# Shaping a nanobody against a RelE/ParE family toxin

A binder at this site must suit two kinds of chemistry: aromatic and aliphatic side chains that can be buried, and neighboring amides and charges that need polar partners or water. The target is a type II toxin-antitoxin system RelE/ParE family toxin from the Parcubacteria group, and the binder is a 118-residue nanobody.

Target sequence: MNIIRTDDFESSFLKLPLEIQRLYSTQAKRFRENWRDPRLHIKKVRGLAHVFSFRITRRYRVLFYFQNAETAIFFDVDHRKDVYE

Starting nanobody: QVQLQESGGGLVQAGGSLRLSCAASGTIVSDNIMGWYRQAPGKEREFVATIFLLGSTEYADSVKGRFTISRDNAKNTVYLQMNSLKPEDTAVYYCAVVALGSHARQYWGQGTQVTVSS

Predicted complex (target, then binder):
Amino acid sequence: MNIIRTDDFESSFLKLPLEIQRLYSTQAKRFRENWRDPRLHIKKVRGLAHVFSFRITRRYRVLFYFQNAETAIFFDVDHRKDVYE
Amino acid sequence: QVQLQESGGGLVQAGGSLRLSCAASGTIVSDNIMGWYRQAPGKEREFVATIFLLGSTEYADSVKGRFTISRDNAKNTVYLQMNSLKPEDTAVYYCAVVALGSHARQYWGQGTQVTVSS
């Protein structure tokens, strides 16, 4: 899976704690090798057509969509303070 | 303020063609996920077509080969070219945007009626 990161993603990413940035690298590698890896905890985002998320940690997730079968676009990373899993 | 205004709907005979337009303001069509949906009376709203930021497209199986989604970035407008229209294509057609960014949100237009007579 090819990964493209938007400027909005880059801006949000640079605001993350450094330990979260490092953990992102592990999850991004998993996504690139197999986006269906269950350790990603991929979910469809309610109310946003075509948008999915994968987990960095229980509180941080990447928002993305599939541009096509071979390329995913990462457009945001956010902090999920209001939701338990 | 994100606003979507559809136009180009109307009455057309089966086998005919229409082009729908969706003029966007408060958002840039090339920076977001743009789509067309439709709703027939008494039915749930259904997916028709999507165009993604880098230009790839997806279509519902029922419209593949007959409908084409496109955009004109200079006019900030998305189109749905509908060819070989059938009576089952009769519906209100809605433009939608998934506005990407730090607070992603989905917006809908008011809809335009398409009626295909036999």

Numbering is sequential along each chain and follows no antibody scheme. Initially, nanobody residues I33, F47, T50 and F52 gather around target H50, CDR2 meets target Y65 and Q67, and CDR3 reaches target L48, A49, Y65 and F75.

All structures and outcomes here are computed predictions, untested by experiment. Each mutant is built on and compared with the reference, the best design so far.

## 1. G101N

G101N is likely to be highly detrimental to binding relative to the reference. The CDR3 glycine only grazes target D8, F75 and D76, yet the mutant cannot be placed reliably on the target. Such light contacts do not explain the loss.

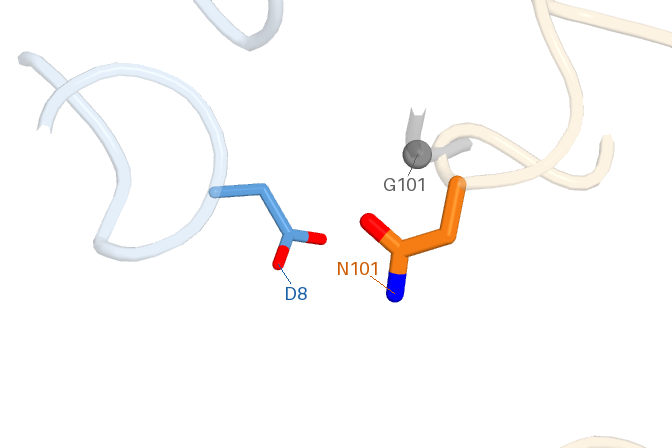
G101N overlaid on the earlier design's pose near target D8, with the old residue gray, the new one orange and the target blue. Each close-up shows one of several predicted models, with close polar atoms joined by dashes; the discussion ignores those that don't recur across predictions.

## 2. G55R/L100M

With G55R/L100M, predicted association is strongly disfavored. In the reference, G55 in CDR2 brushes target Q67, and L100 in CDR3 rests against target Y65 and F75. The mutant has no dependable binding orientation, and neither mutation can be blamed separately.

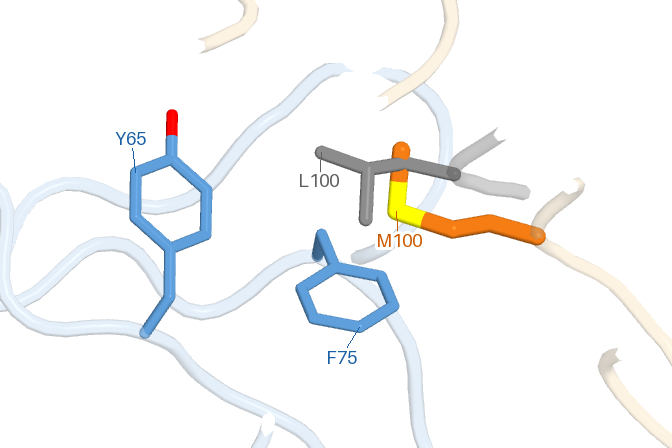
L100M with target Y65 and F75.

## 3. L100V/S102R

Adding L100V/S102R should tighten binding, and this mutant becomes the reference. In CDR3, the smaller valine keeps leucine's contacts with target Y65 and F75. Position 102 trades a faint contact with target D76 for a place near target K15, where like charges would ordinarily repel. Binder F52 also gains contact with target Q67. Valine may fit the rings better, but the two mutations' contributions cannot be separated.

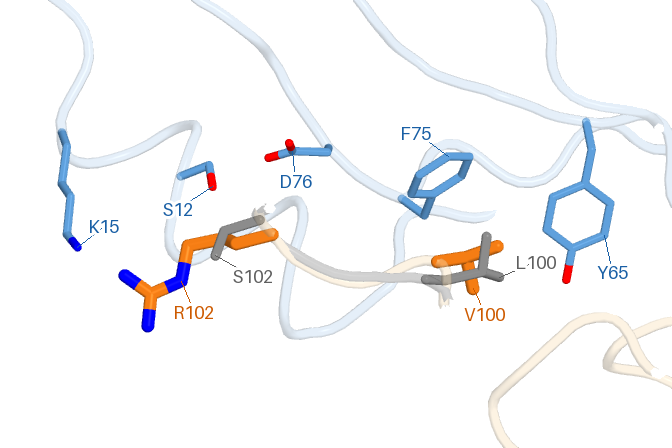
L100V/S102R with target S12, K15, Y65, F75 and D76.

## 4. G55E

Predicted binding by the G55E mutant trails that of the reference. Like glycine, glutamate at this CDR2 position only skims target Q67, and binder F52 loses its contact with that residue. The loop may prefer glycine's backbone freedom to a charge that finds no partner.

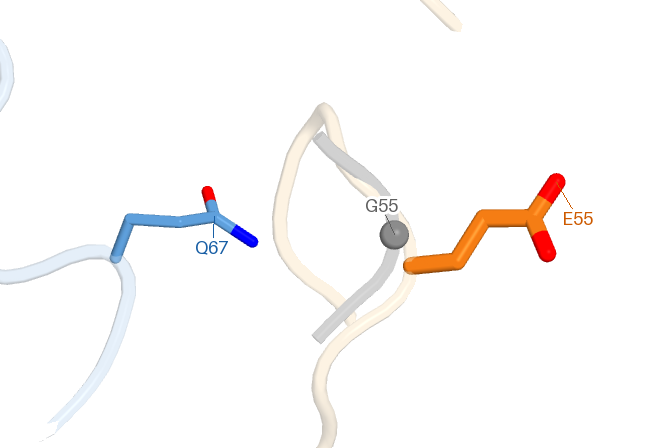
G55E with target Q67.

## 5. S56A

S56A probably makes a worse binder, according to the model. This CDR2 serine hydrogen-bonds to both the backbone and the side chain of target Q67. Alanine stays in contact but lacks the hydroxyl, so the two lost bonds are the likely cost.

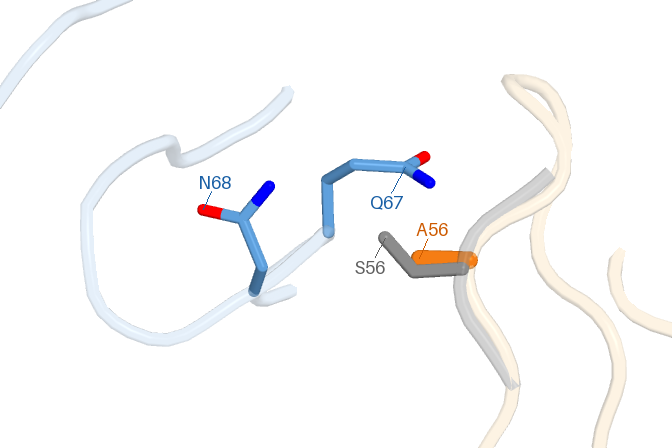
S56A with target Q67 and N68.

## 6. F52Y

Set against the reference, F52Y is predicted to bind more weakly. The CDR2 ring still lies against target H50, Y65 and Q67, and both the new tyrosine and binder Y37 gain hydrogen bonds to target H50. Those bonds may not repay the cost of stripping water from a hydroxyl.

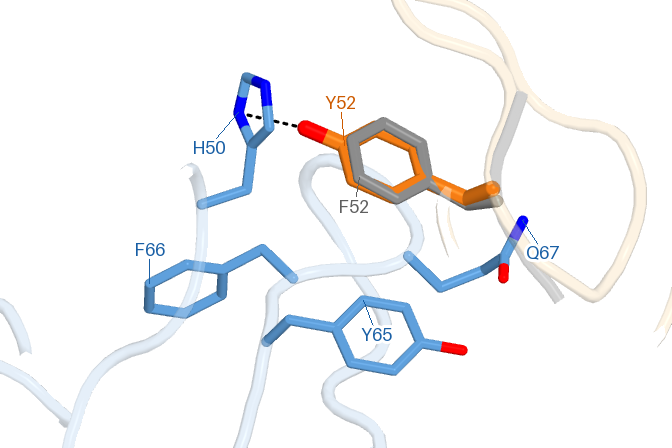
F52Y with target H50, Y65, F66 and Q67.

## 7. S56D

S56D is expected to benefit binding and is carried forward. Aspartate gives up serine's bond to the backbone of target Q67, but contacts and hydrogen-bonds to both Q67 and N68 on the target. A carboxylate readily accepts hydrogen bonds from amides, so engaging both residues plausibly explains the gain.

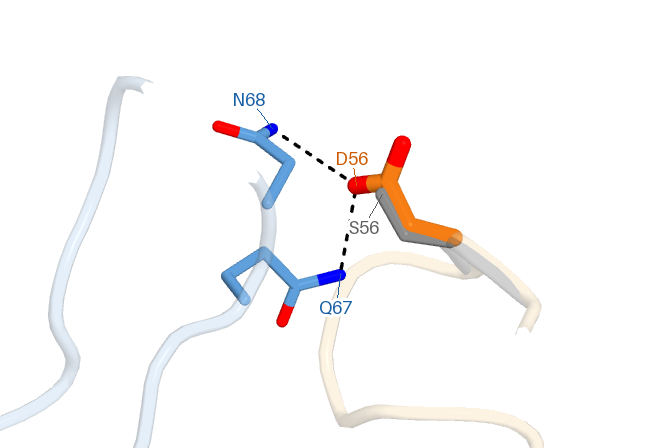
S56D with target Q67 and N68.

## 8. D56G

For the binder carrying D56G, modelled association is heavily disfavored. Glycine loses the bonds to target Q67 and N68 and hardly reaches the former. Binder L53, which in this reference touches target I73 and makes a backbone hydrogen bond to target Q67, exchanges both for contact with target Y65. Binder F52 also leaves target Q67, suggesting that residue 56 helps position CDR2.

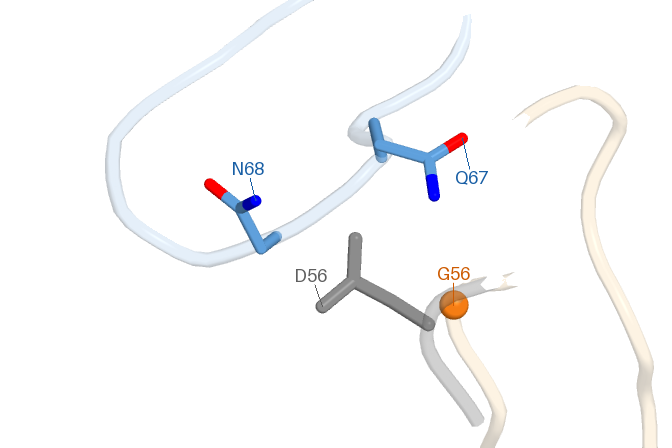
D56G with target Q67 and N68.

## 9. V98L

Introducing V98L should make binding much weaker. The CDR3 valine sits against L48 and A49 in a target loop. Leucine keeps target L48 but swaps A49 for V51, while binder L53 loses target I73. The longer side chain may displace the nanobody from a snug fit.

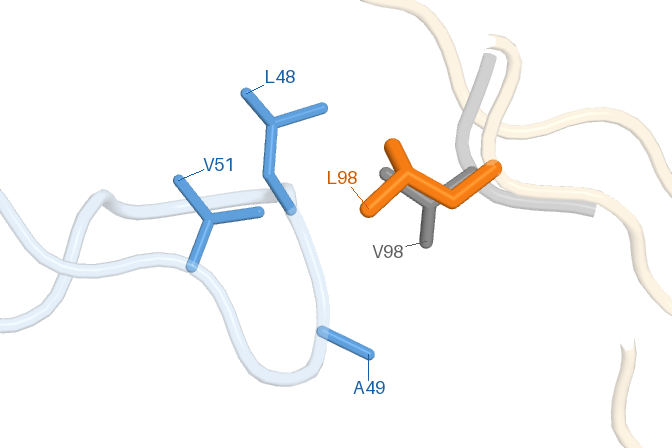
V98L with target L48, A49 and V51.

## 10. F52G

Computed binding by F52G falls far behind that of the reference. Phenylalanine bridges target H50, Y65 and Q67, and without it no trustworthy complex emerges. Removing the ring probably empties a central part of the interface.

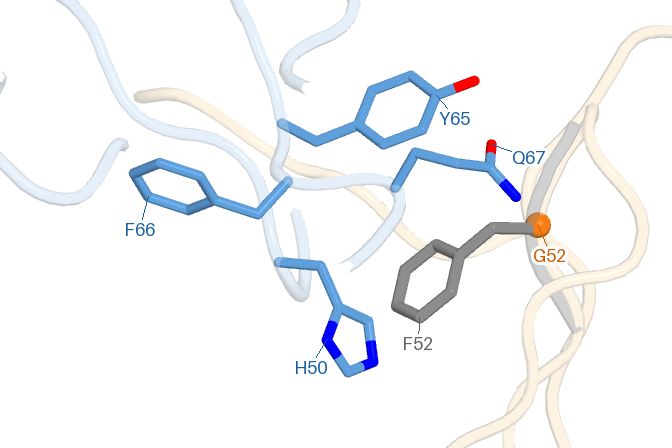
F52G overlaid on the earlier design's pose, with target H50, Y65, F66 and Q67.

## 11. L54F

The prediction for L54F is a much worse binder. This CDR2 leucine contacts target Q67 and hydrogen-bonds to it through the backbone. Phenylalanine touches target Q67 and I73 but loses that bond. Binder F52 and L53 also lose their links to target Q67, and L53 moves from target I73 to Y65. The bulky ring seems to unsettle the loop.

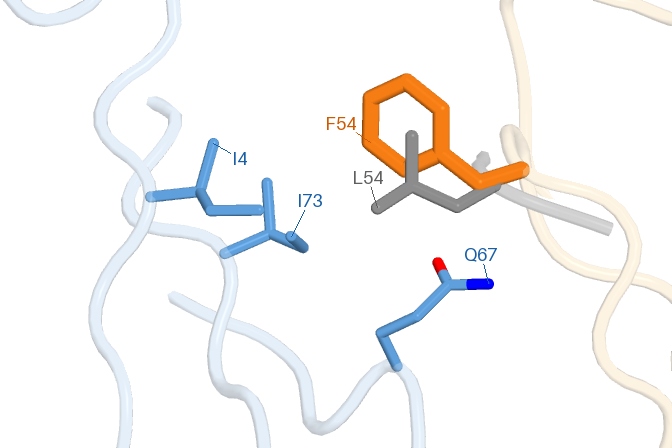
L54F with target I4, Q67 and I73.

## 12. A104P

The A104P mutant and the reference are predicted to bind about equally, so alanine stays. This CDR3 residue currently touches target F75, and proline adds target L48 and L63. Extra nonpolar contact does not automatically bring an advantage.

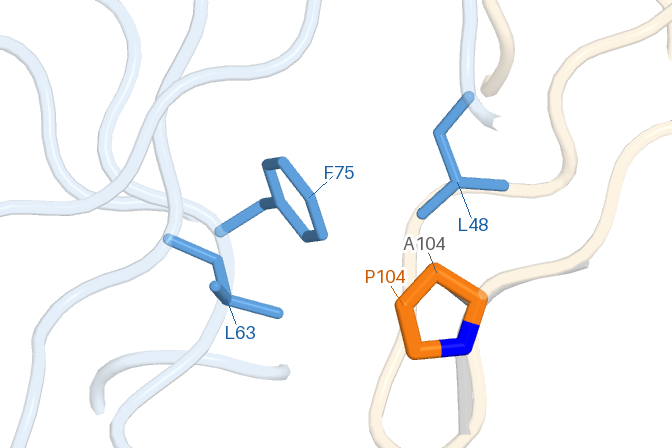
A104P with target L48, L63 and F75.

## 13. F52V

F52V is expected to be very detrimental to binding. Valine retains target Y65 and Q67 but no longer reaches target H50, which also loses its hydrogen bond with binder T50. Binder L53 lets go of target Q67 and I73. Hydrophobicity alone seems insufficient at position 52 without the ring's reach.

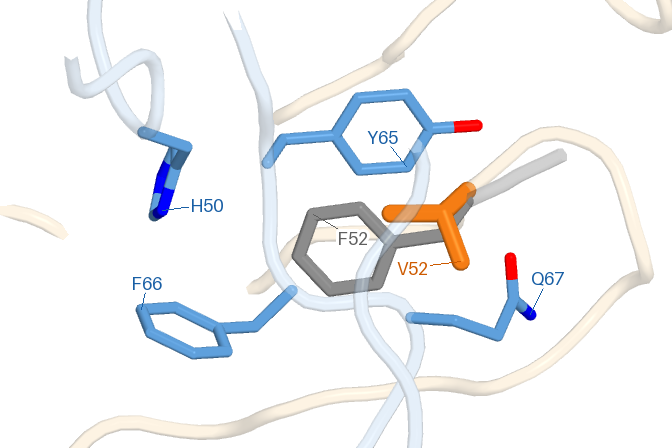
F52V with target H50, Y65, F66 and Q67.

## 14. L53P

With L53P, predicted association is favored, making this the new reference. Leucine's backbone bond to target Q67 and its contact with target I73 give way to proline resting on target Y65. Proline pairs well with aromatic rings and restricts the backbone, and either property might outweigh the lost bond.

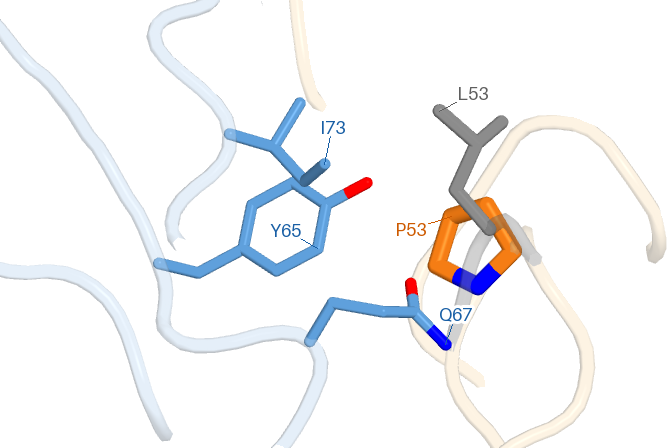
L53P with target Y65, Q67 and I73.

## 15. G101N

Adding G101N to this reference should make little difference to binding, and it is not kept. Asparagine, like glycine, only brushes target D8, F75 and D76. The same mutation is severely disfavored in the starting design, so its effect appears to depend on the surrounding sequence.

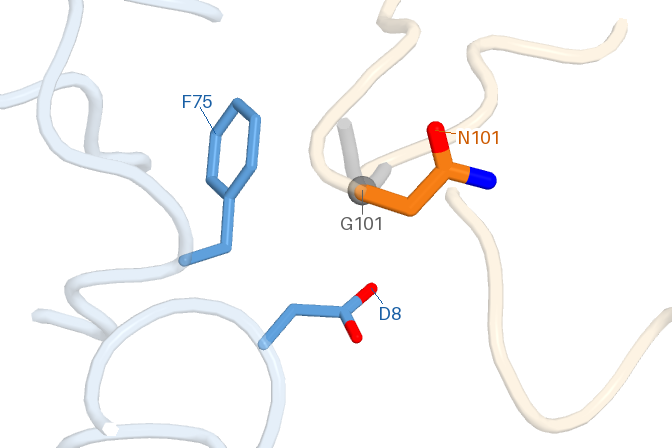
G101N with target D8 and F75.

## 16. V100W

Modelled binding by V100W lags far behind the reference. Tryptophan keeps valine's contacts with target Y65 and F75 and extends to target D8, while binder R102 moves away from target K15. Any relief of charge repulsion is apparently outweighed, perhaps because the large indole crowds CDR3.

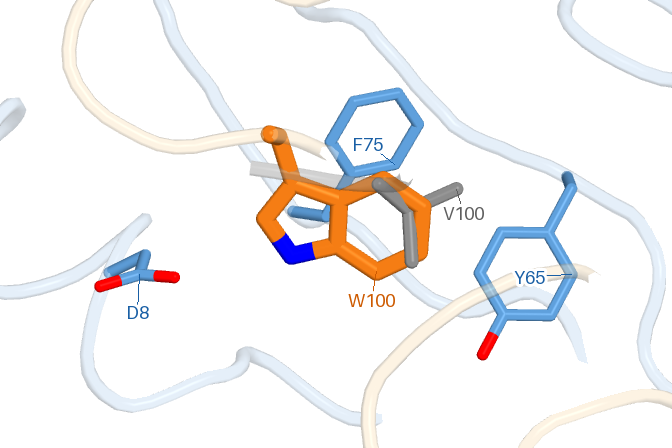
V100W with target D8, Y65 and F75.

## 17. G101D/R105F

G101D/R105F is predicted to be a poorer binder. Of glycine's faint contacts, aspartate keeps only target D8, while CDR3 position 105 grazes target L48 before and after. A carboxylate near target D8 and D76 could be repelled, but replacing the arginine could also be responsible.

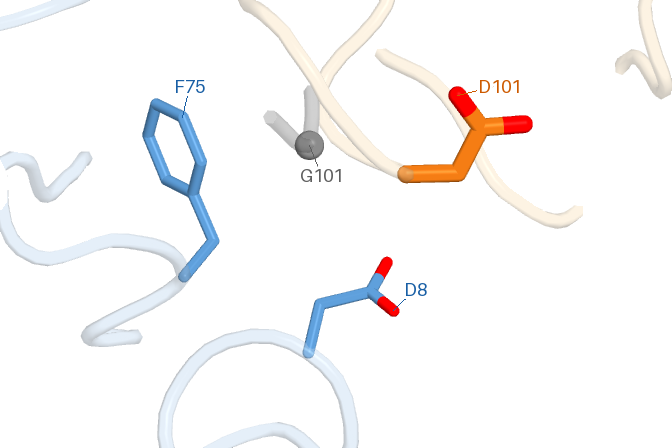
G101D with target D8 and F75.

## 18. R102K

Compared with the reference, R102K is expected to bind about the same, so arginine stays. Lysine adds a hydrogen bond to target S11 but remains close to the like-charged target K15. The new bond may simply replace one to water.

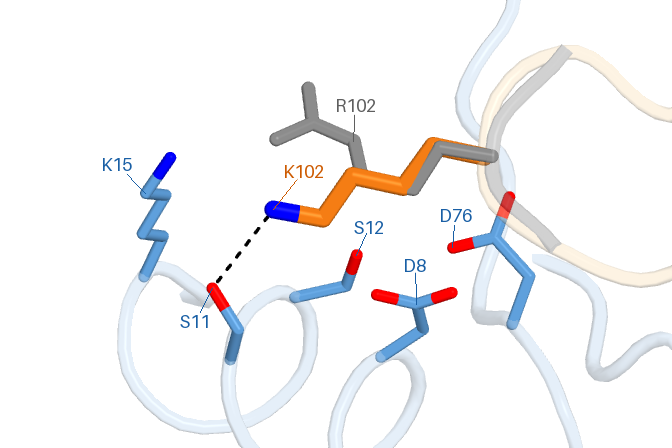
R102K with target D8, S11, S12, K15 and D76.

## What this target wants

The best design overall carries L53P/S56D/L100V/S102R. It is predicted to bind far better than the starting nanobody, and its interface is modelled with confidence.

Final nanobody: QVQLQESGGGLVQAGGSLRLSCAASGTIVSDNIMGWYRQAPGKEREFVATIFPLGDTEYADSVKGRFTISRDNAKNTVYLQMNSLKPEDTAVYYCAVVAVGRHARQYWGQGTQVTVSS

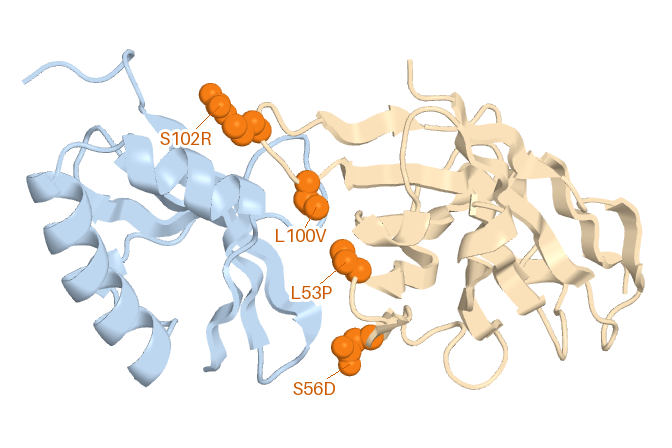
The final complex, with the target pale blue, the binder pale orange and the side chains of L53P/S56D/L100V/S102R as orange spheres.

In CDR2, the predictions favor phenylalanine at 52, spanning target H50, Y65 and Q67. Beside it they favor proline at 53 against target Y65, leucine at 54 with its backbone bond to target Q67, and aspartate at 56 bonding to target Q67 and N68. In CDR3, they favor compact hydrophobic residues: valine at 98 against target L48 and A49, and valine at 100 against target Y65 and F75. The latter's gain is seen only together with arginine at 102, where lysine serves about equally. Binder I33, F47, T50 and Q106 also form part of the interface but are never varied.

The predictions argue against shrinking or hydroxylating the ring at binder position 52, placing glutamate at 55, removing the hydrogen bonds at 56, or adding bulk at 54, 98 or 100. They favor preserving the fit around target H50, Y65 and Q67 over simply adding contacts.